# Mutating a nanobody against a bacterial response regulator

A phenylalanine in a surface loop of the target, a bacterial response regulator, offers a binder both a ring to lean against and a backbone to hydrogen-bond with. All structures and binding outcomes here are computed, with none measured in the laboratory.

Target sequence: MKKILIVDDSVSIANAMRRALESLRYEVETLHESATFFDGRVTAFDPDLLILDINMPRFDGFYVLEMAKKINTCPRAKFLMCSTKIFEQDLNRARSLGADDFLIKPFNAAELTAKISALIGPP

Starting nanobody: EVQLVESGGGLVQTGGSLRLSCTASGSLSRFDLLGWYRQVPGTQYELVAGIVSDGSTLYEDSVKGRFTISRDNAKNTLYLQMNSLKPEDTGMYYCAGLDKRLRRYSWGQGTQVTVSS

In silico complex, binder last:
């Protein structure tokens, strides 16, 4: 079963994504506080995909991506960056840090599912 | 398994300083990330400051400019210099690191920091 971690400070958005992906038989966990990303639970979960929101307090999504890559916290994971607004400079920065793809809010379940399937395949 | 032991916590007034120490039973090079965590309500720990194996450092926004993380590899010791302390900094502080071989965290037992107004 493929494992997906959703890191987003919006509980409602994270829960909507979790419901859609669990209905497709992915194993899903959510994390709403970026400062707890590095406390060992993400390493223990060992996700196949991180859906990582960019605009978060404490540690933003770029910082989480950069550090997760440096310490190899999610060695098998693909990184799908997620944001309501993104400039070309932000896209280039995320790619240089190792992001695999982007998803711009708002999106529907079909758009989310298509991105997930392209990155990690079926559950 | 590398053991981590913290010291240096205590009671200090607002605006004061403390220096936390964390001594490892083996080389600090064993860790991909070695840092200081503060316990929050529930079962979660927030990273306050850390050092990555390449020497780069990371700081949570509320402590930037006030806290400095450093290490002495010869003494297998990690430090946190805490300046301009505020009551919000009160908490149990843990030294912890991601063991690069075991791929799991080693945790100390914690040291209490209390900042009085």

Residues are numbered sequentially along each chain, and all mutations are in the nanobody. At the start, its Y37 and Y105 hydrogen-bond to that phenylalanine, target F38. Its E46 and E60 form salt bridges with target R58, while CDR2 meets target Y63, M67, K70 and I71, which are all helical.

## S56->T/T57->I

What's the likely effect of S56->T/T57->I? Likely a large loss in binding. In CDR2, S56 hydrogen-bonds to target K70 and T57 grazes target Y63. The mutant has no reliable predicted pose, so neither mutation can be singled out.

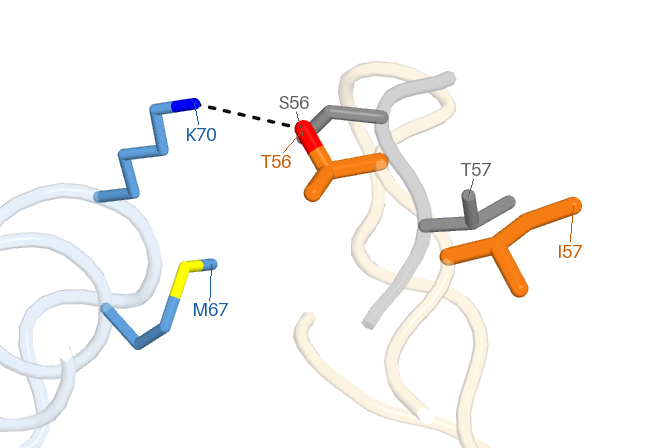
S56->T/T57->I near target M67 and K70, with old side chains gray, new ones orange and target residues blue. Here and below, any dashes link polar atoms that lie close in one sampled model; the text follows the consensus of the predictions, so the two can differ.

## R103->D

Is R103->D better, worse or a tie? Far worse, by prediction. R103 in CDR3 hydrogen-bonds to the backbone of target I71 and N72. Aspartate is shorter, oppositely charged and unable to donate such bonds, which may be why the mutant cannot be placed confidently.

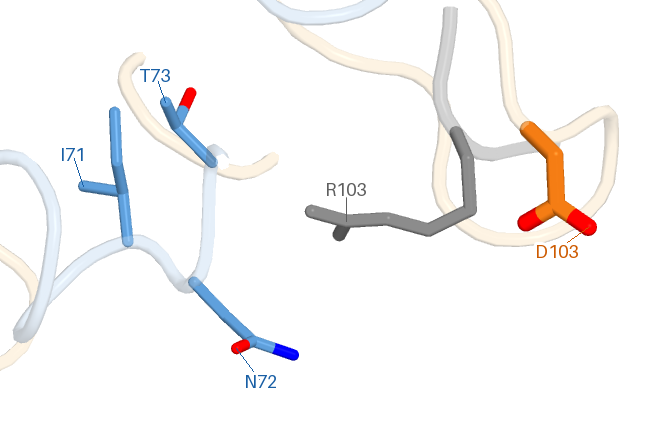
R103->D laid onto the earlier pose, beside target I71, N72 and T73.

## Y105->L

Is predicted binding diminished by Y105->L? Yes, greatly. Y105 in CDR3 lies against target F38, D39 and G40 as well as bonding to the backbone there. With leucine the pose is uncertain, suggesting that this loop prefers a flat ring to a branched chain.

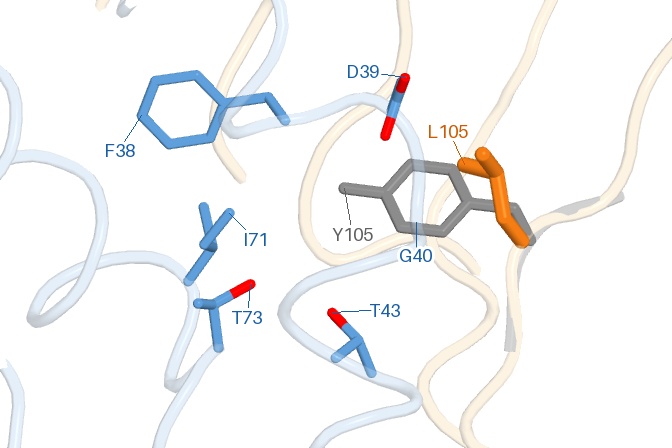
Y105->L laid onto the earlier pose, beside target F38, D39 and G40.

## V52->L/T57->V/Y105->M

Does V52->L/T57->V/Y105->M make the nanobody less sticky? Yes, it is predicted to be much less sticky. V52 in CDR2 rests on target I71, and T57 only brushes the target. No dependable pose emerges; losing the Y105 ring is a plausible cause, though not an isolated one.

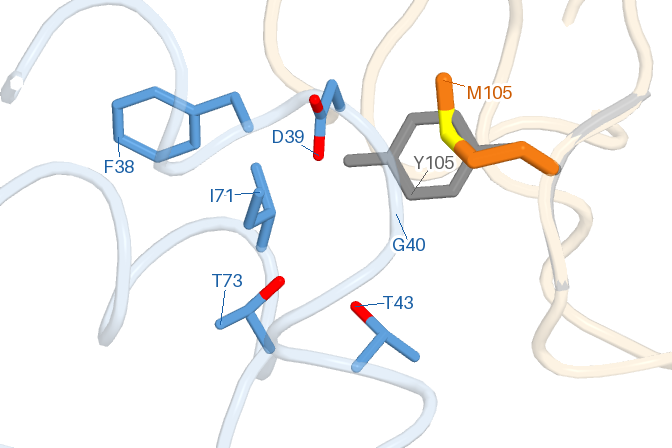
Y105->M overlaid on the earlier pose, near target F38, D39 and G40.

## L98->Y/R103->F/Y105->N

Would L98->Y/R103->F/Y105->N bind less well than the best design so far? Yes, far less well in the prediction, with no trustworthy pose. L98 in CDR3 skims target T43, I71 and T73. Adding bulk there while replacing the hydrogen-bonding R103 and Y105 may unsettle the whole loop.

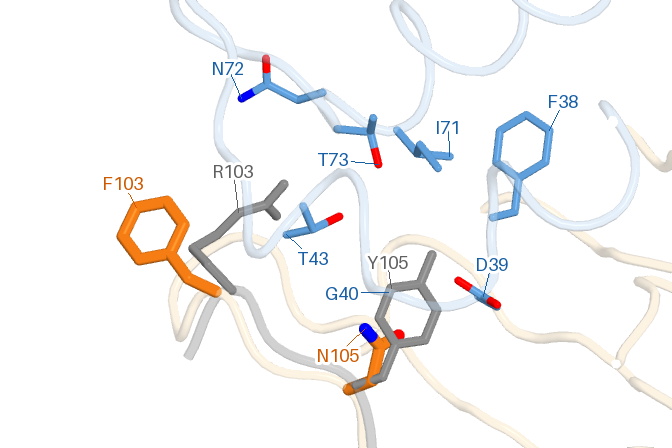
R103->F/Y105->N overlaid on the earlier pose, near target F38, D39, I71 and N72.

## V52->Y/Y59->W/Y105->I

What is V52->Y/Y59->W/Y105->I likely to do? Likely weaken binding sharply. It enlarges V52, beside target I71, and Y59, a CDR2 residue at the fringe of target F59 and Y63. The pose is unresolved, but the result fits the other replacements of Y105 so far.

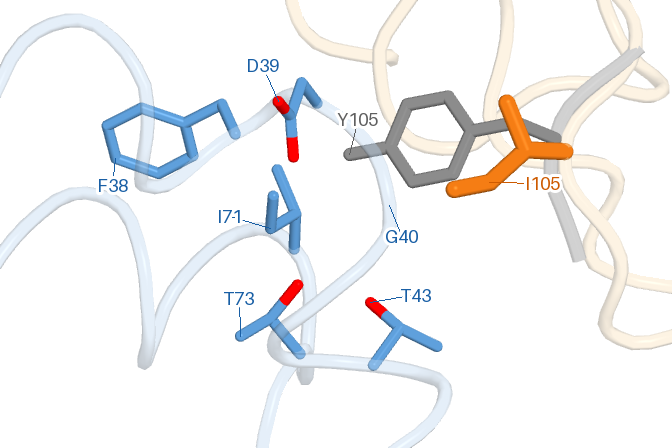
Y105->I set on the earlier pose, beside target F38, D39 and G40.

## R103->G

Does R103->G come out better, worse or tied? Worse, as computed, and without a clear pose. Glycine has no side chain to reach target I71 and N72. The loss is milder than with aspartate, hinting that negative charge here carries an extra cost.

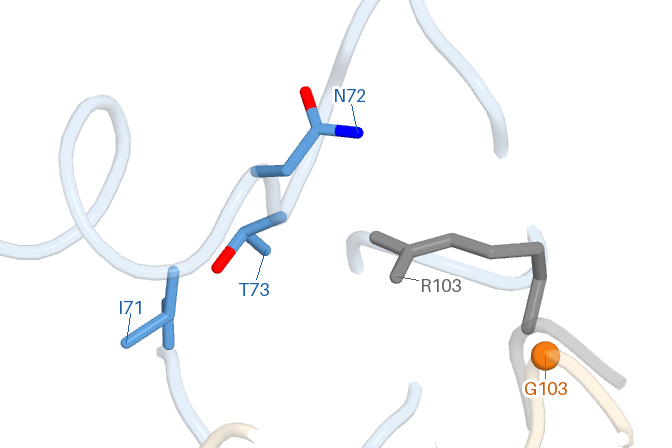
R103->G beside target I71, N72 and T73.

## L34->I/S56->T/L58->M

Does L34->I/S56->T/L58->M diminish predicted binding? No, it greatly enhances it, and this mutant replaces the start as the best design so far. In CDR2, M58 keeps leucine's contacts with target Y63 and M67 and also reaches target F38. T56 trades serine's hydrogen bond to target K70 for packing against target M67. Position 34 in CDR1 makes no lasting contact either way, and R103 loses its bond to target I71. Fuller hydrophobic packing probably outweighs the lost bonds, but no single mutation can take the credit.

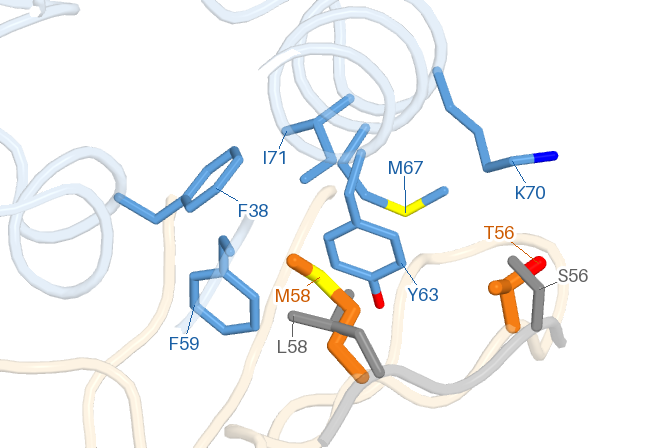
S56->T/L58->M among target F38, Y63, M67 and K70.

## V52->W/Y59->F

With V52->W/Y59->F, does the nanobody become less sticky? Yes, predicted stickiness falls steeply. V52 now sits against target K70 and I71, while Y59 remains peripheral. Tryptophan may be too large for valine's place, though there is no firm pose to confirm it.

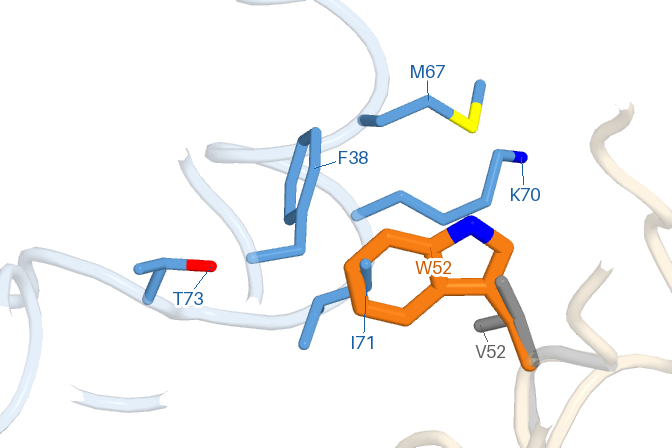
V52->W set on the earlier pose, beside target M67, K70 and I71.

## M58->W

Would M58->W bind less well than the best design so far? Yes, it is expected to bind far less well. Flexible methionine fits among target F38, Y63 and M67. A broad, rigid tryptophan probably cannot, and the mutant finds no convincing placement.

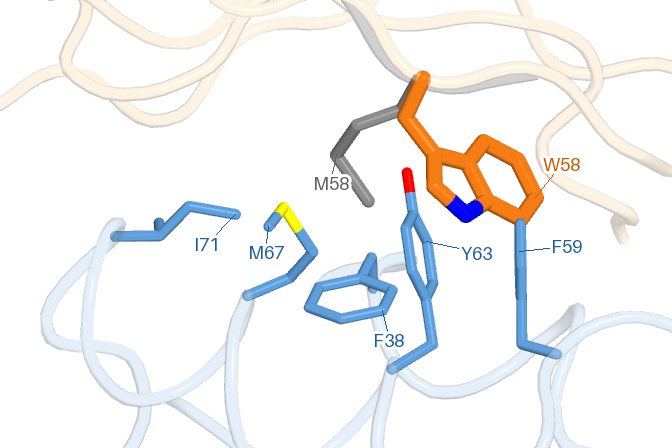
M58->W laid onto the earlier pose, among target F38, Y63 and M67.

## L33->M/M58->I/R103->Q

What's the likely result of L33->M/M58->I/R103->Q? Likely a large drop in binding. L33 in CDR1 touches target F38 and I71, M58 fills the adjoining hydrophobic patch, and R103 bonds to target N72. Branched isoleucine may lack methionine's reach, but without a credible pose the cause stays open.

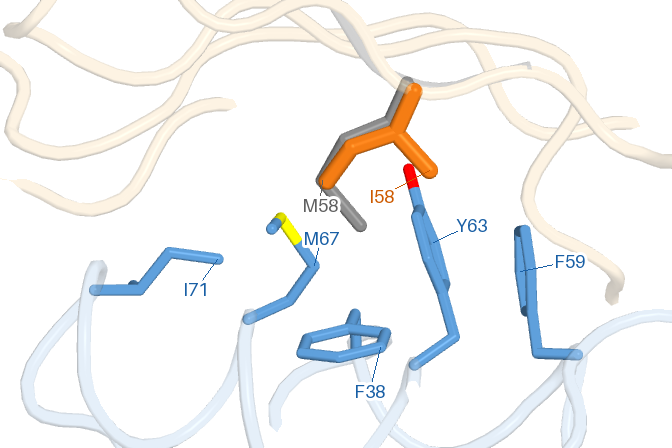
M58->I overlaid on the earlier pose, among target F38, Y63 and M67.

## L33->S/V52->P/Y59->P

Better, worse or a tie for L33->S/V52->P/Y59->P? The prediction is far worse, with the pose in doubt. Serine offers little hydrophobic surface to target F38 and I71, and the prolines may distort the backbone around CDR2.

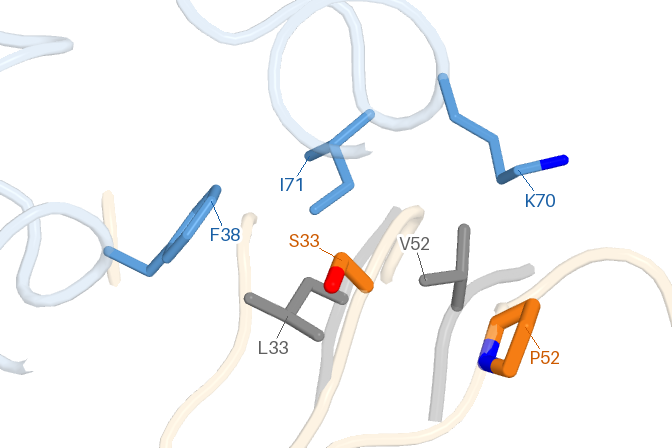
L33->S/V52->P set on the earlier pose, near target F38, K70 and I71.

## D32->K

Is modelled binding diminished by D32->K? No, it is enhanced, and the mutation is carried forward. D32 in CDR1 only grazes target I71 in the best design so far, whereas lysine packs against it. Lysine's long hydrocarbon stem may explain the gain, as may the change in charge. The improvement comes despite R103 losing its bond to target N72.

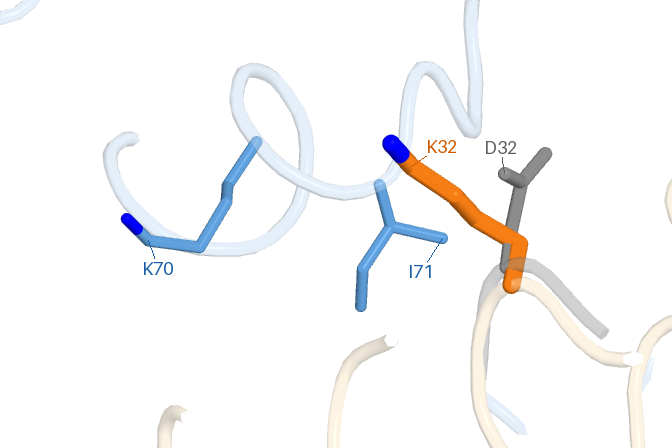
D32->K beside target K70 and I71.

## Y59->R/Y105->F

Does Y59->R/Y105->F leave the nanobody less sticky? No, it is predicted to be about equally sticky, and is not kept. R59, like tyrosine, just brushes target F59 and Y63. F105 loses the hydrogen bond to target F38 but still lies on target D39 and G40, suggesting that the ring matters more than the hydroxyl.

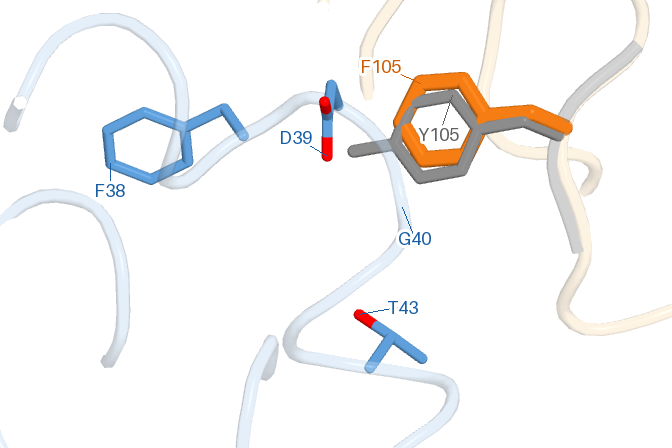
Y105->F beside target F38, D39 and G40.

## L33->Y/T57->M/Y105->H

Would L33->Y/T57->M/Y105->H bind less well than the best design so far? Yes, far less well, by prediction. Y33 keeps leucine's contact with target I71 and adds packing and a hydrogen bond at target F38. The M57 backbone bonds to target Y63, and H105 retains tyrosine's contacts. Framework Y45 loses its backbone bond to target D39, but the contacts do not readily explain so large a loss.

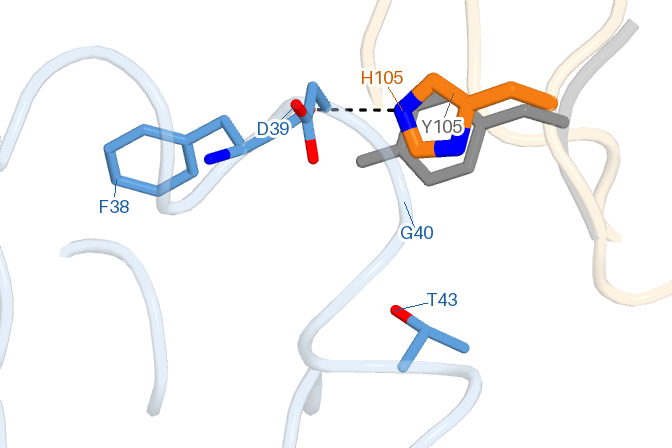
Y105->H beside target F38, D39 and G40.

## D54->W/Y105->E

What effect is D54->W/Y105->E likely to have? Likely a severe loss in binding. It removes the salt bridge between D54 in CDR2 and target K70, and swaps the Y105 ring for a negative charge near target D39. Either could account for the lack of a reliable pose.

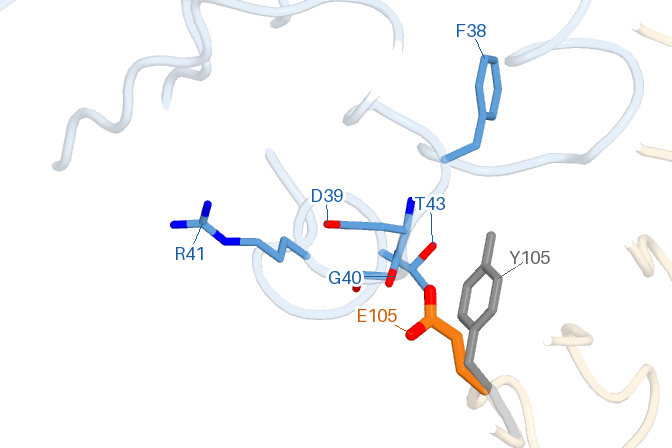
Y105->E laid onto the earlier pose, near target F38, D39, G40 and R41.

## T57->I

Is T57->I alone better, worse or a tie? A predicted tie, so threonine stays. Either side chain hardly meets target Y63, although D54 gains packing against target K70 in the mutant. Since S56->T is also tolerated, the earlier loss with that pair seems to depend on their combination or the surrounding sequence.

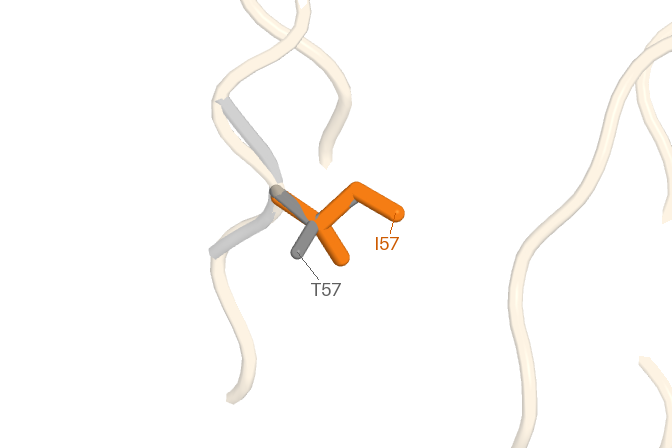
T57->I, with no target residue close enough to draw.

## S53->D/D99->L

Is predicted binding diminished by S53->D/D99->L? No, it is enhanced, and both mutations are kept. Neither position 53 in CDR2 nor 99 in CDR3 touches the target steadily, before or after. M58 gains contact with target I71, so a shift in the loops is possible, but direct contacts do not explain the gain.

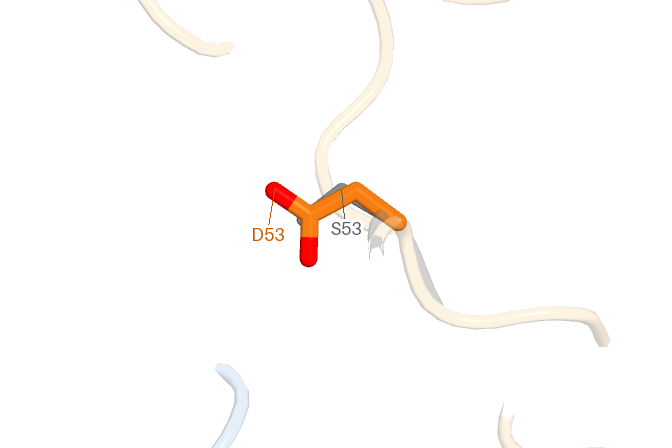
S53->D, with no target residue close enough to draw.

## What this target wants

The best design overall carries D32->K/L34->I/S53->D/S56->T/L58->M/D99->L. Its modelled interface is confident, and it is predicted to bind far better than the start.

Final nanobody: EVQLVESGGGLVQTGGSLRLSCTASGSLSRFKLIGWYRQVPGTQYELVAGIVDDGTTMYEDSVKGRFTISRDNAKNTLYLQMNSLKPEDTGMYYCAGLLKRLRRYSWGQGTQVTVSS

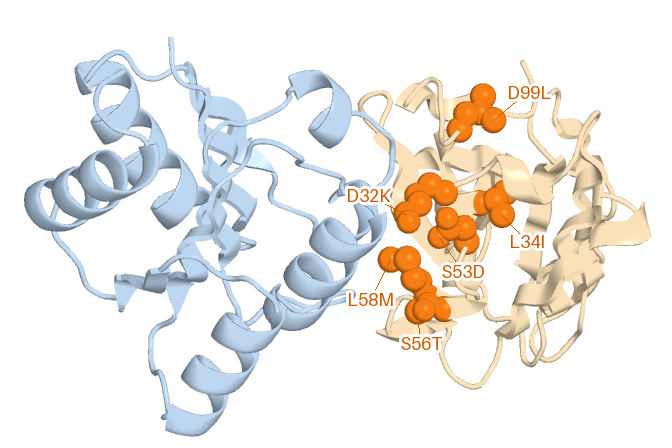
The final complex, with the target pale blue, the nanobody pale orange and side chains that differ from the start as orange spheres.

The predictions favor close hydrophobic cover of target F38, Y63, M67 and I71. The nanobody supplies it with a flexible methionine at 58, modest side chains at L33, V52 and T56, and a lysine at 32 that also hydrogen-bonds to the backbone of target K70 in the final model. Against target D39 and G40, position 105 does best with a six-membered aromatic ring, tyrosine or apparently phenylalanine.

Around that core, the favored design keeps D54 paired with target K70 and a long, positive R103 near target N72. The framework contributes too, though no mutant tests it: Y37, Y45, L47 and W107 hold the region around target F38, while E46 and E60 pair with target R58.

The predictions argue against tryptophan at 58, aspartate or glycine at 103, and leucine at 105. Other replacements of the six-membered ring at 105, added bulk at 52, changes to L33 and prolines in CDR2 also fare poorly, though they appear only in combinations. Extra hydrogen bonds alone are no guarantee of better predicted binding.